Interviewer: A tryptophan on a helix, with a methionine and a phenylalanine nearby, marks this site on a bacterial surface antigen domain-containing protein.

The target sequence, possibly a single domain, is: MQFQFLRPTTALCILLGGICQPAQALELRWLQYSPVRYFTDKDWDMMKETARQLLNSGKDGDSATWENPESGNQGSLRALSTIEKGGTTCREAEITNQAKKRSGTSRFIFCRQADGTWKISR

The starting 86-residue minibinder is: HREQFEEILRKYRAIKAAVSSDGVTYESFKALQKEAKALQKAHIKLIEAAGLPPGSPENKEFLALLKDITDLLGKLKIAIKFNKDD

Co-folded model of the target and the binder:
Amino acid sequence: MQFQFLRPTTALCILLGGICQPAQALELRWLQYSPVRYFTDKDWDMMKETARQLLNSGKDGDSATWENPESGNQGSLRALSTIEKGGTTCREAEITNQAKKRSGTSRFIFCRQADGTWKISR
Amino acid sequence: HREQFEEILRKYRAIKAAVSSDGVTYESFKALQKEAKALQKAHIKLIEAAGLPPGSPENKEFLALLKDITDLLGKLKIAIKFNKDD
């Protein structure tokens, strides 16, 4: 005997403790938070260190990843391009973060400061 | 419920514009995040009261705006956290 799968929206409505919410309202609650909303302090530290290592030592096209087994959160960075202007190095990189089954991707311009650190300018 | 949804739509558009502006500070970021969260809660309560059908064109615009605001706030938080000295 083969069981047919119920559609997730129908089963979700029944299983949510007797409170029936329209699928639209559940989607709105899901979109309320980006993955970084759930980052712990250690997640932020790991992301920052991974970014600094990639920006300092990586070539365009290189990727770096981090994963925090304590939180289950993770991210990746990919160096896209590098521009040298008047002694200032700026690099474009793409950051993808994942937490709580949420994912978000953004691009940033990082510029090297006089002290050798990096700051996001865009 | 139409007028209430239109008011919520105007507020989402205003938040998106504010988040997209240059020179958003950490304090204005926190205020915008709080405002977006409060607006989303009001929006959800209105949907529950009105029984809004899935797939309506007005719902698609709301979802797109909310997604854009969420992505922009997340990007802004990354920039603020990365630039913070510690």
């Amino acid at each position: 005997m083969q069981f047919q799968f119920l559609r997730p929206t129908t089963a979700l409505c029944i299983l949510l403790g007797g409170i029936c919410q329209p699928a639209q309202a559940l989607e709105l609650r899901w979109l309320q938070y980006s993955p970084v909303r759930y980052f712990t302090d250690k997640d932020w530290d790991m992301m920052k260190e991974t970014a600094r290592q990639l920006l300092n030592s990586g070539k365009d096209g290189d990727s770096a990843t981090w994963e925090n087994p304590e939180s289950g959160n993770q991210g990746s960075l990919r160096a896209l391009s590098t521009i040298e202007k008047g002694g200032t190095t700026c690099r474009e990189a793409e950051i993808t973060n994942q937490a709580k089954k949420r994912s978000g991707t953004s691009r940033f311009i990082f510029c090297r400061q006089a002290d050798g650190t990096w700051k996001i300018s865009r | 419920h139409r007028e209430q949804f239109e008011e919520i739509l105007r507020k989402y558009r205003a938040i998106k514009a504010a988040v997209s502006s240059d020179g958003v500070t950490y304090e204005s970021f926190k205020a915008l995040q709080k405002e977006a969260k409060a607006l989303q809660k009001a929006h959800i309560k209105l949907i529950e009261a009105a029984g809004l059908p899935p797939g309506s064109p007005e719902n698609k615009e709301f979802l797109a705006l909310l997604k854009d605001i969420t992505d922009l706030l997340g990007k802004l938080k990354i920039a603020i956290k990365f630039n913070k000295d510690d």

How do they fit together?

Designer: Every structure and change in binding here is a computational prediction, not an experimental observation. That tryptophan is target W44, and the binder's third helix lays K77, I78 and K81 against it. Binder F82 sits among target A51, F110, W118 and I120. Further along, the binder's second and third helices meet the target stretch from Q24 to S34.

Interviewer: With the start as the running best, what does H43R+E48R+L63V+N83R do?

Designer: It gives a poorer predicted binder. On the third helix, V63 loses leucine's contacts with target Q24, E27 and L28, and R83 loses asparagine's hydrogen bonds to target K119 and I120. On the second, R43 trades packing against target L28 for a salt bridge with E27, while R48 finds no lasting partner. The binder shifts, and no single swap can be blamed.

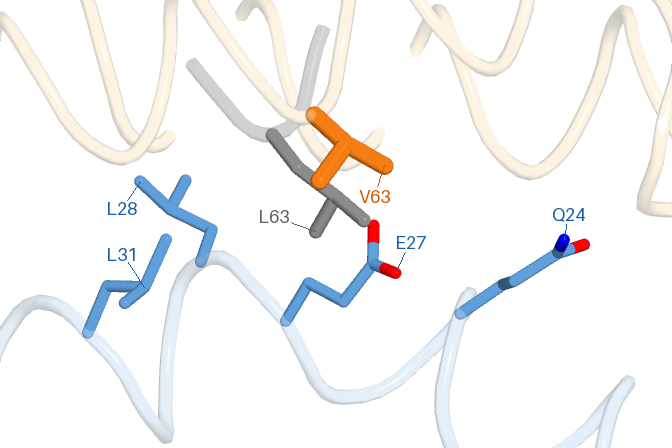
L63V beside target Q24, E27, L28 and L31, with the old side chain gray, the new one orange and target residues blue. Only one of the repeated predictions is pictured each time, with dashes for its possible hydrogen bonds; the text counts only contacts that most of the models share.

Interviewer: What about K81E alone?

Designer: Predicted affinity is about the same. Glutamate still lies against target W44 and keeps the backbone hydrogen bond to target K48, although binder D86 loses its salt bridge there. The charge at position 81 seems to matter little.

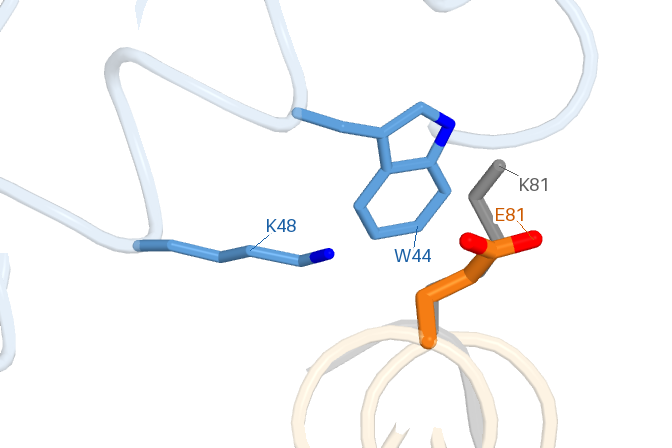
K81E with target W44 and K48.

Interviewer: And T70L+I78W+F82T+K84Q?

Designer: That design is a far poorer predicted binder. It has no reliable placement, so its contacts are unknown. Previously, T70 hydrogen-bonded to the backbone of target L31, I78 and F82 covered the hydrophobic patch, and loop residue K84 only grazed target K48. Crowding at 78 or losing the ring at 82 could be responsible, but neither is isolated.

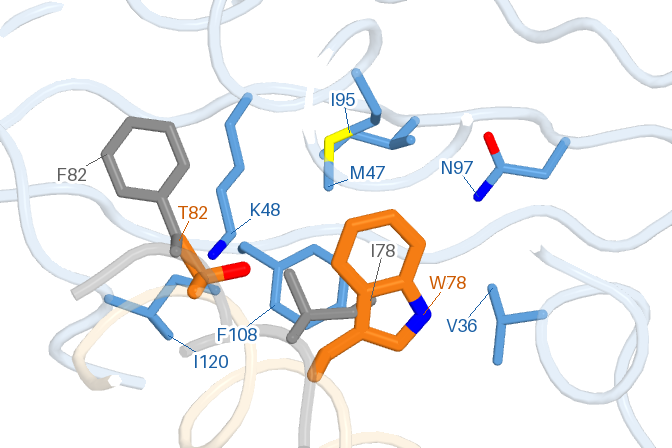
I78W+F82T with target V36, M47, K48, F108 and I120.

Interviewer: How does I78T fare by itself?

Designer: There is little change in predicted affinity. Threonine keeps target W44 and F108 but lets go of V36 and M47, and binder F82 picks up that methionine. A smaller, more polar side chain is apparently tolerated.

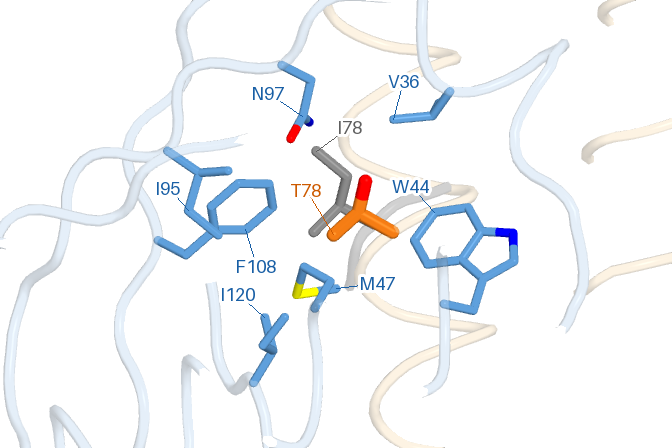
I78T among target V36, W44, M47 and F108.

Interviewer: What happens with K37Y+Q40T+L63W+T70S?

Designer: Predicted affinity stays roughly level. Binder T40 loses hydrogen bonds to target L28 and Q32, S70 loses the bond to target L31, and neither Y37 nor W63 settles against the target. The contacts don't explain why these losses cost so little.

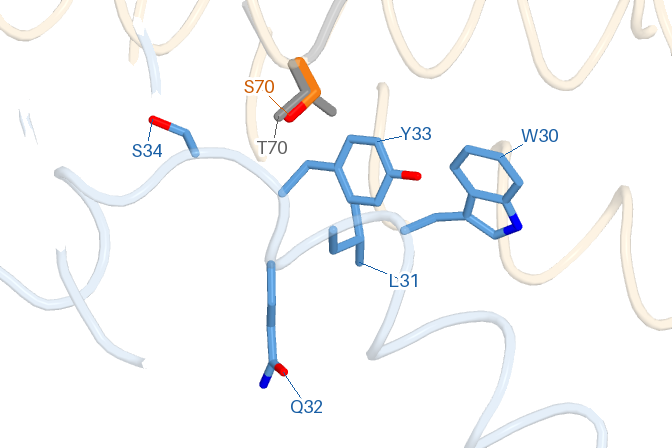
T70S beside target W30, L31, Q32, Y33 and S34.

Interviewer: And I78V?

Designer: It is a comparable predicted binder. Valine, one carbon smaller, retains target W44, M47 and F108 but no longer reaches V36. Together with threonine, it suggests that position 78 can do without that contact.

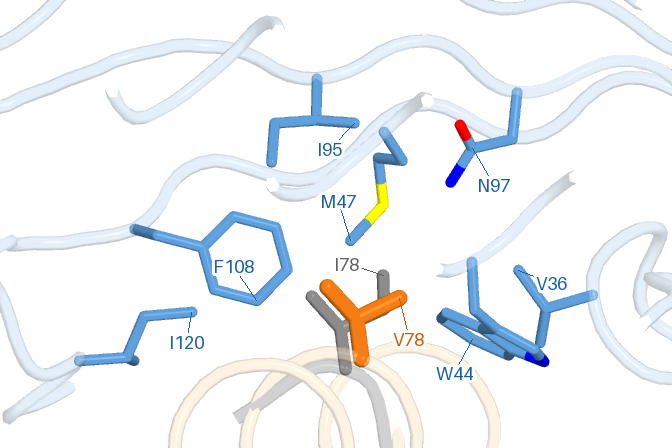
I78V among target V36, W44, M47 and F108.

Interviewer: What comes of K37W+Q40Y+L63N+K81A?

Designer: Predicted affinity hardly moves, so the start remains the running best. The binder repositions, with W37, Y40 and N63 making no stable contact, and the old interactions of Q40 and L63 around target L28 disappear. A81 still touches target W44 and bonds to K48 through its own backbone, which needs no long side chain.

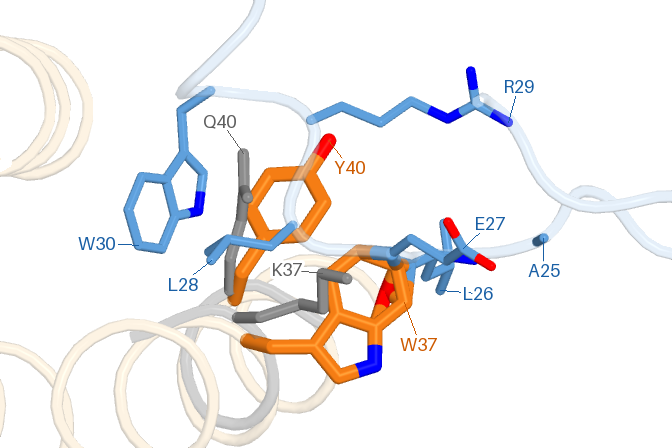
Q40Y+K37W near target A25 through W30, with the old binder laid onto the new pose.

Interviewer: How about V24N+I47L+L66I+D85Q?

Designer: This is a better predicted binder and becomes the running best. On the third helix, I66 meets target W30 where leucine met L28 and L31. On the second, L47 only brushes target L28. In the loops, Q85 gives up the salt bridge to target K119, and N24, like valine before it, has no steady partner. These contacts are mostly losses and don't explain the gain. All four swaps carry forward.

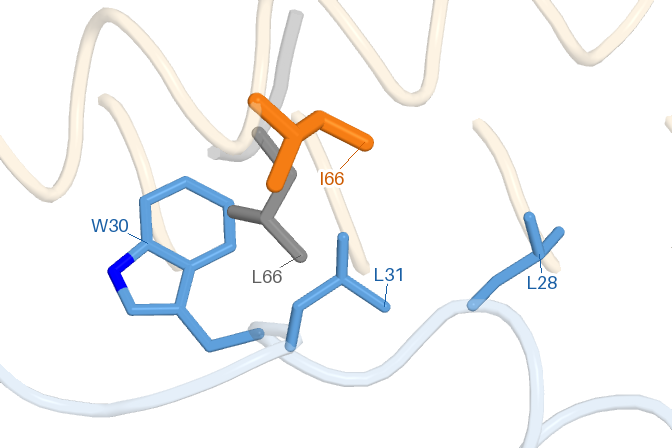
L66I with target L28, W30 and L31.

Interviewer: What does D22E do on that background?

Designer: Predicted affinity is higher, making this the running best. The longer loop side chain only skims target S121 and R122, but the binder shifts. Its N24 now hydrogen-bonds to the backbone of target S121 through both backbone and side chain, and its F29 rests against target I120. The benefit is probably indirect, with the loop settling along the end of the target's strand.

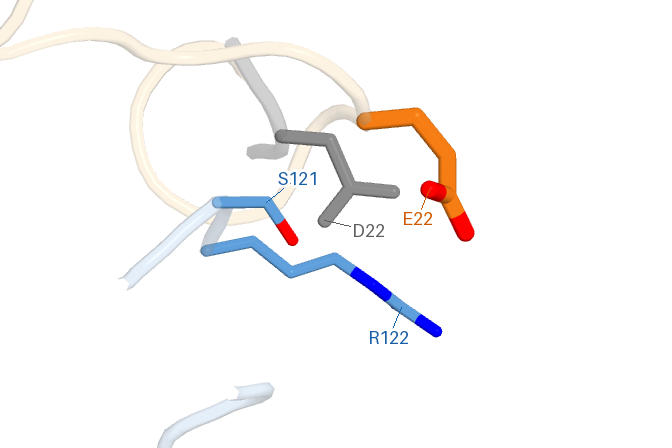
D22E near target S121 and R122, with the old binder laid onto the new pose.

Interviewer: And Q40I+E48I+L63A+D86E?

Designer: Predicted affinity is far lower. I40 packs against target L28 and Q32 but cannot make glutamine's hydrogen bond to the Q32 backbone. A63 loses most of leucine's contact with target E27 and L31, the terminal E86 lacks aspartate's salt bridge to target K119, and binder position 48 stays unengaged. The binder also moves, releasing N24 and F29 from the strand, so the cause may lie beyond the swapped positions.

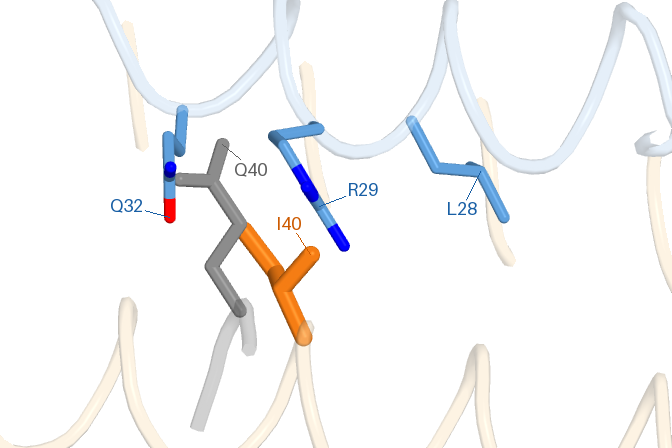
Q40I with target L28, R29 and Q32, with the old binder laid onto the new pose.

Interviewer: Where does E22D+N24I+T70I+K75Y land?

Designer: It makes a much poorer predicted binder. Hydrogen bonds to the target backbone vanish: I24 loses S121, I70 loses L31 and Y75 loses R107. I70 and Y75 keep their packing, which hints that covering the surface is not enough. However, the design also undoes the favorable D22E and shifts the pose.

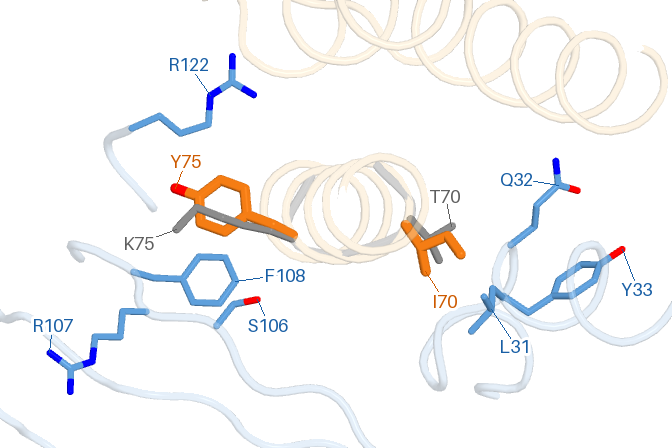
T70I+K75Y with target L31, Q32, Y33, S106, R107 and F108.

Interviewer: What about L47V alone?

Designer: Predicted affinity is lower. Leucine on the second helix rests against target L28 in the running best, whereas valine scarcely reaches it. Binder H43 takes up that contact, the pose changes, and binder N24 and F29 leave the strand. Side-chain reach here seems to help position the whole binder.

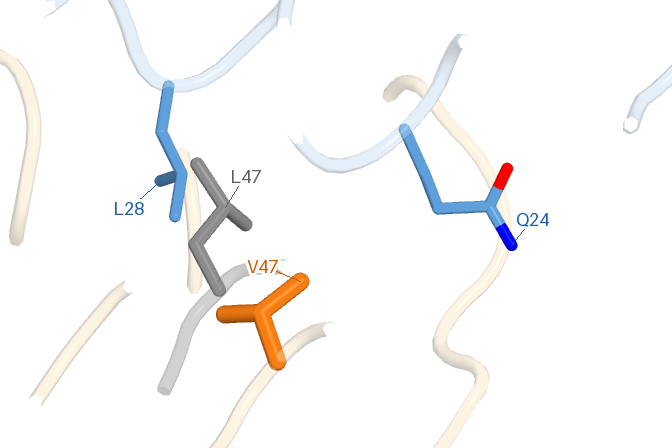
L47V near target Q24 and L28, with the old binder laid onto the new pose.

Interviewer: And L63F?

Designer: The design is an equivalent predicted binder, and leucine stays. Phenylalanine keeps target E27 and L31 and adds Q24 and L28, but the wider footprint brings no evident benefit.

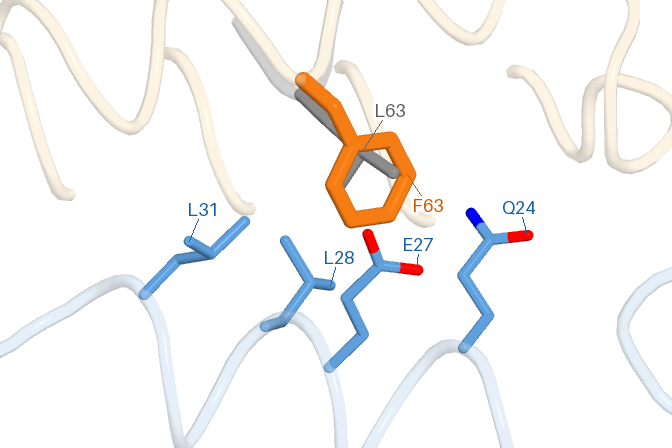
L63F beside target Q24, E27, L28 and L31.

Interviewer: How does E48D+T70K+K77R+K81L compare?

Designer: It is a poorer predicted binder. K70 still touches target L31 but loses threonine's hydrogen bond and its packing along Q32 to S34. R77 leaves target W44 and approaches target R37, where like charges may repel. L81 stays on the tryptophan, and D48 remains unengaged. The binder shifts and its N24 and F29 detach, leaving several possible causes.

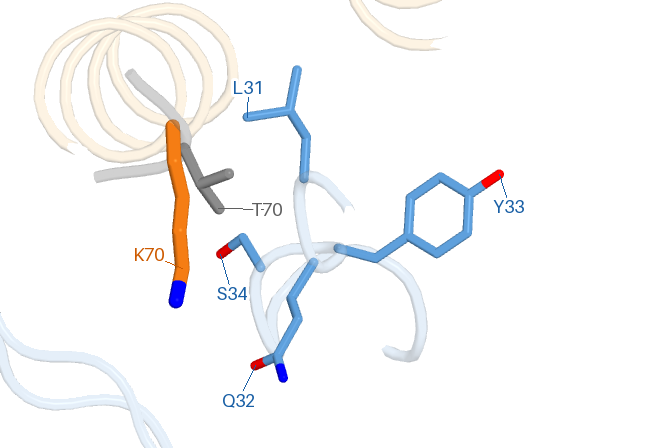
T70K beside target L31, Q32, Y33 and S34.

Interviewer: What follows from L47S+K75E+K81S+N83D?

Designer: Lower predicted affinity. E75 stays against target S106 and F108 but loses the bond to the R107 backbone, plausibly because glutamate cannot donate a hydrogen bond as lysine does. D83 keeps its bond to target I120 but loses the one to K119. S47 still meets target L28 and adds a backbone bond to Q24, while S81 keeps target W44. Binder N24 also lets go of target S121.

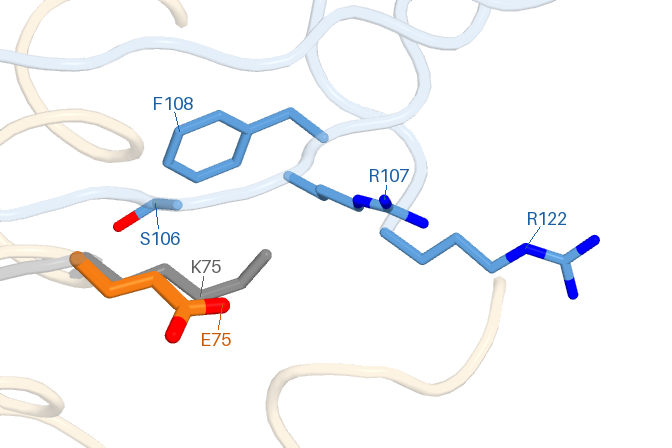
K75E with target S106, R107, F108 and R122.

Interviewer: And F29L+A79D+K81R+F82Q?

Designer: Predicted affinity is much lower, and no dependable complex emerges. In the running best, binder F29, A79 and F82 all touch target I120, while K81 lies on target W44. Putting a charge at 79 and an amide at 82 probably suits this hydrophobic surface badly, though their effects can't be separated from the other swaps.

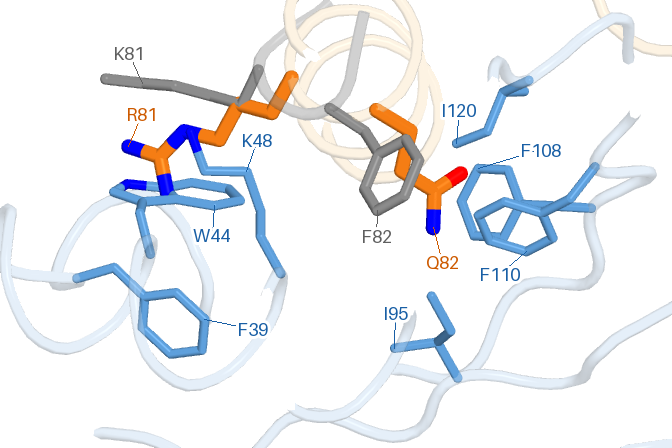
F82Q+K81R laid onto the earlier design's pose, near target W44, K48, F108, F110 and I120.

Interviewer: What does V19L+P54I+F82L+N83I give?

Designer: A poorer predicted binder. L82 reaches target M47 and F110 but loses the ring's contacts with K48, A51, W118 and I120. I83 touches target I120 without asparagine's hydrogen bonds, and binder N24 comes off target S121. Binder positions 19 and 54 hardly engage before or after. Being hydrophobic may not suffice at 82 and 83.

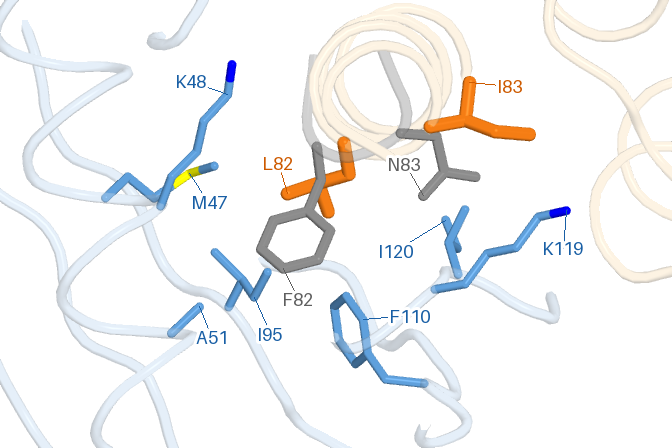
F82L+N83I among target M47, K48, A51, F110, K119 and I120.

Interviewer: And S20Y?

Designer: That swap leaves predicted affinity far lower. Serine on the first helix bonds through its backbone to target R122, whereas tyrosine only grazes it. The binder shifts, and its N24 and F29 lose the strand, despite new contacts around target L28 and Q32. The bulky ring probably prevents a close approach.

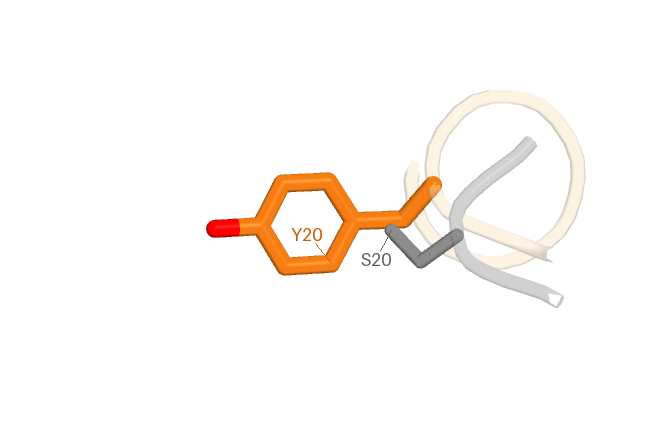
S20Y with the old binder laid onto the new pose and no target residue near enough to draw.

Interviewer: Which design is best overall?

Designer: The one carrying D22E+V24N+I47L+L66I+D85Q. It is a far better predicted binder than the start, with a confidently modelled interface.

Its sequence is: HREQFEEILRKYRAIKAAVSSEGNTYESFKALQKEAKALQKAHIKLLEAAGLPPGSPENKEFLALIKDITDLLGKLKIAIKFNKQD

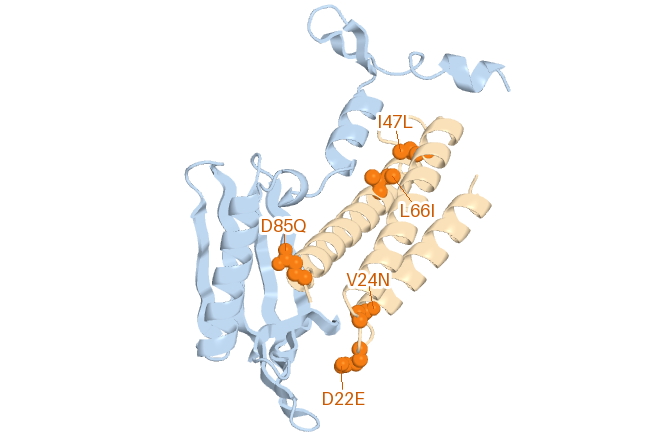
The whole final complex, with the target pale blue, the binder pale orange and side chains that differ from the start as orange spheres.

Interviewer: So what does this target want from a binder?

Designer: The predictions favor hydrophobic packing bordered by hydrogen bonds to the target's backbone. On the binder's third helix, that means aromatic F82 against target F110, W118 and I120, with small, nonpolar A79 alongside. Binder T70, K75 and N83 supply donors for target L31, R107 and I120, respectively. These preferences are inferred from combined swaps, and one design tolerates serine at 70.

Single swaps favor glutamate over aspartate at binder position 22, small serine over tyrosine at 20, and leucine over valine at 47. Each goes with a pose that holds binder N24 on target S121 and binder F29 on target I120.

There is more freedom elsewhere in the binder: 78 accepts valine or threonine, 81 accepts glutamate or alanine, and 63 accepts phenylalanine. The predictions argue against bulk at 20 and shortening at 47 and, less certainly, against polar residues at 79 and 82 or an arginine close to target R37.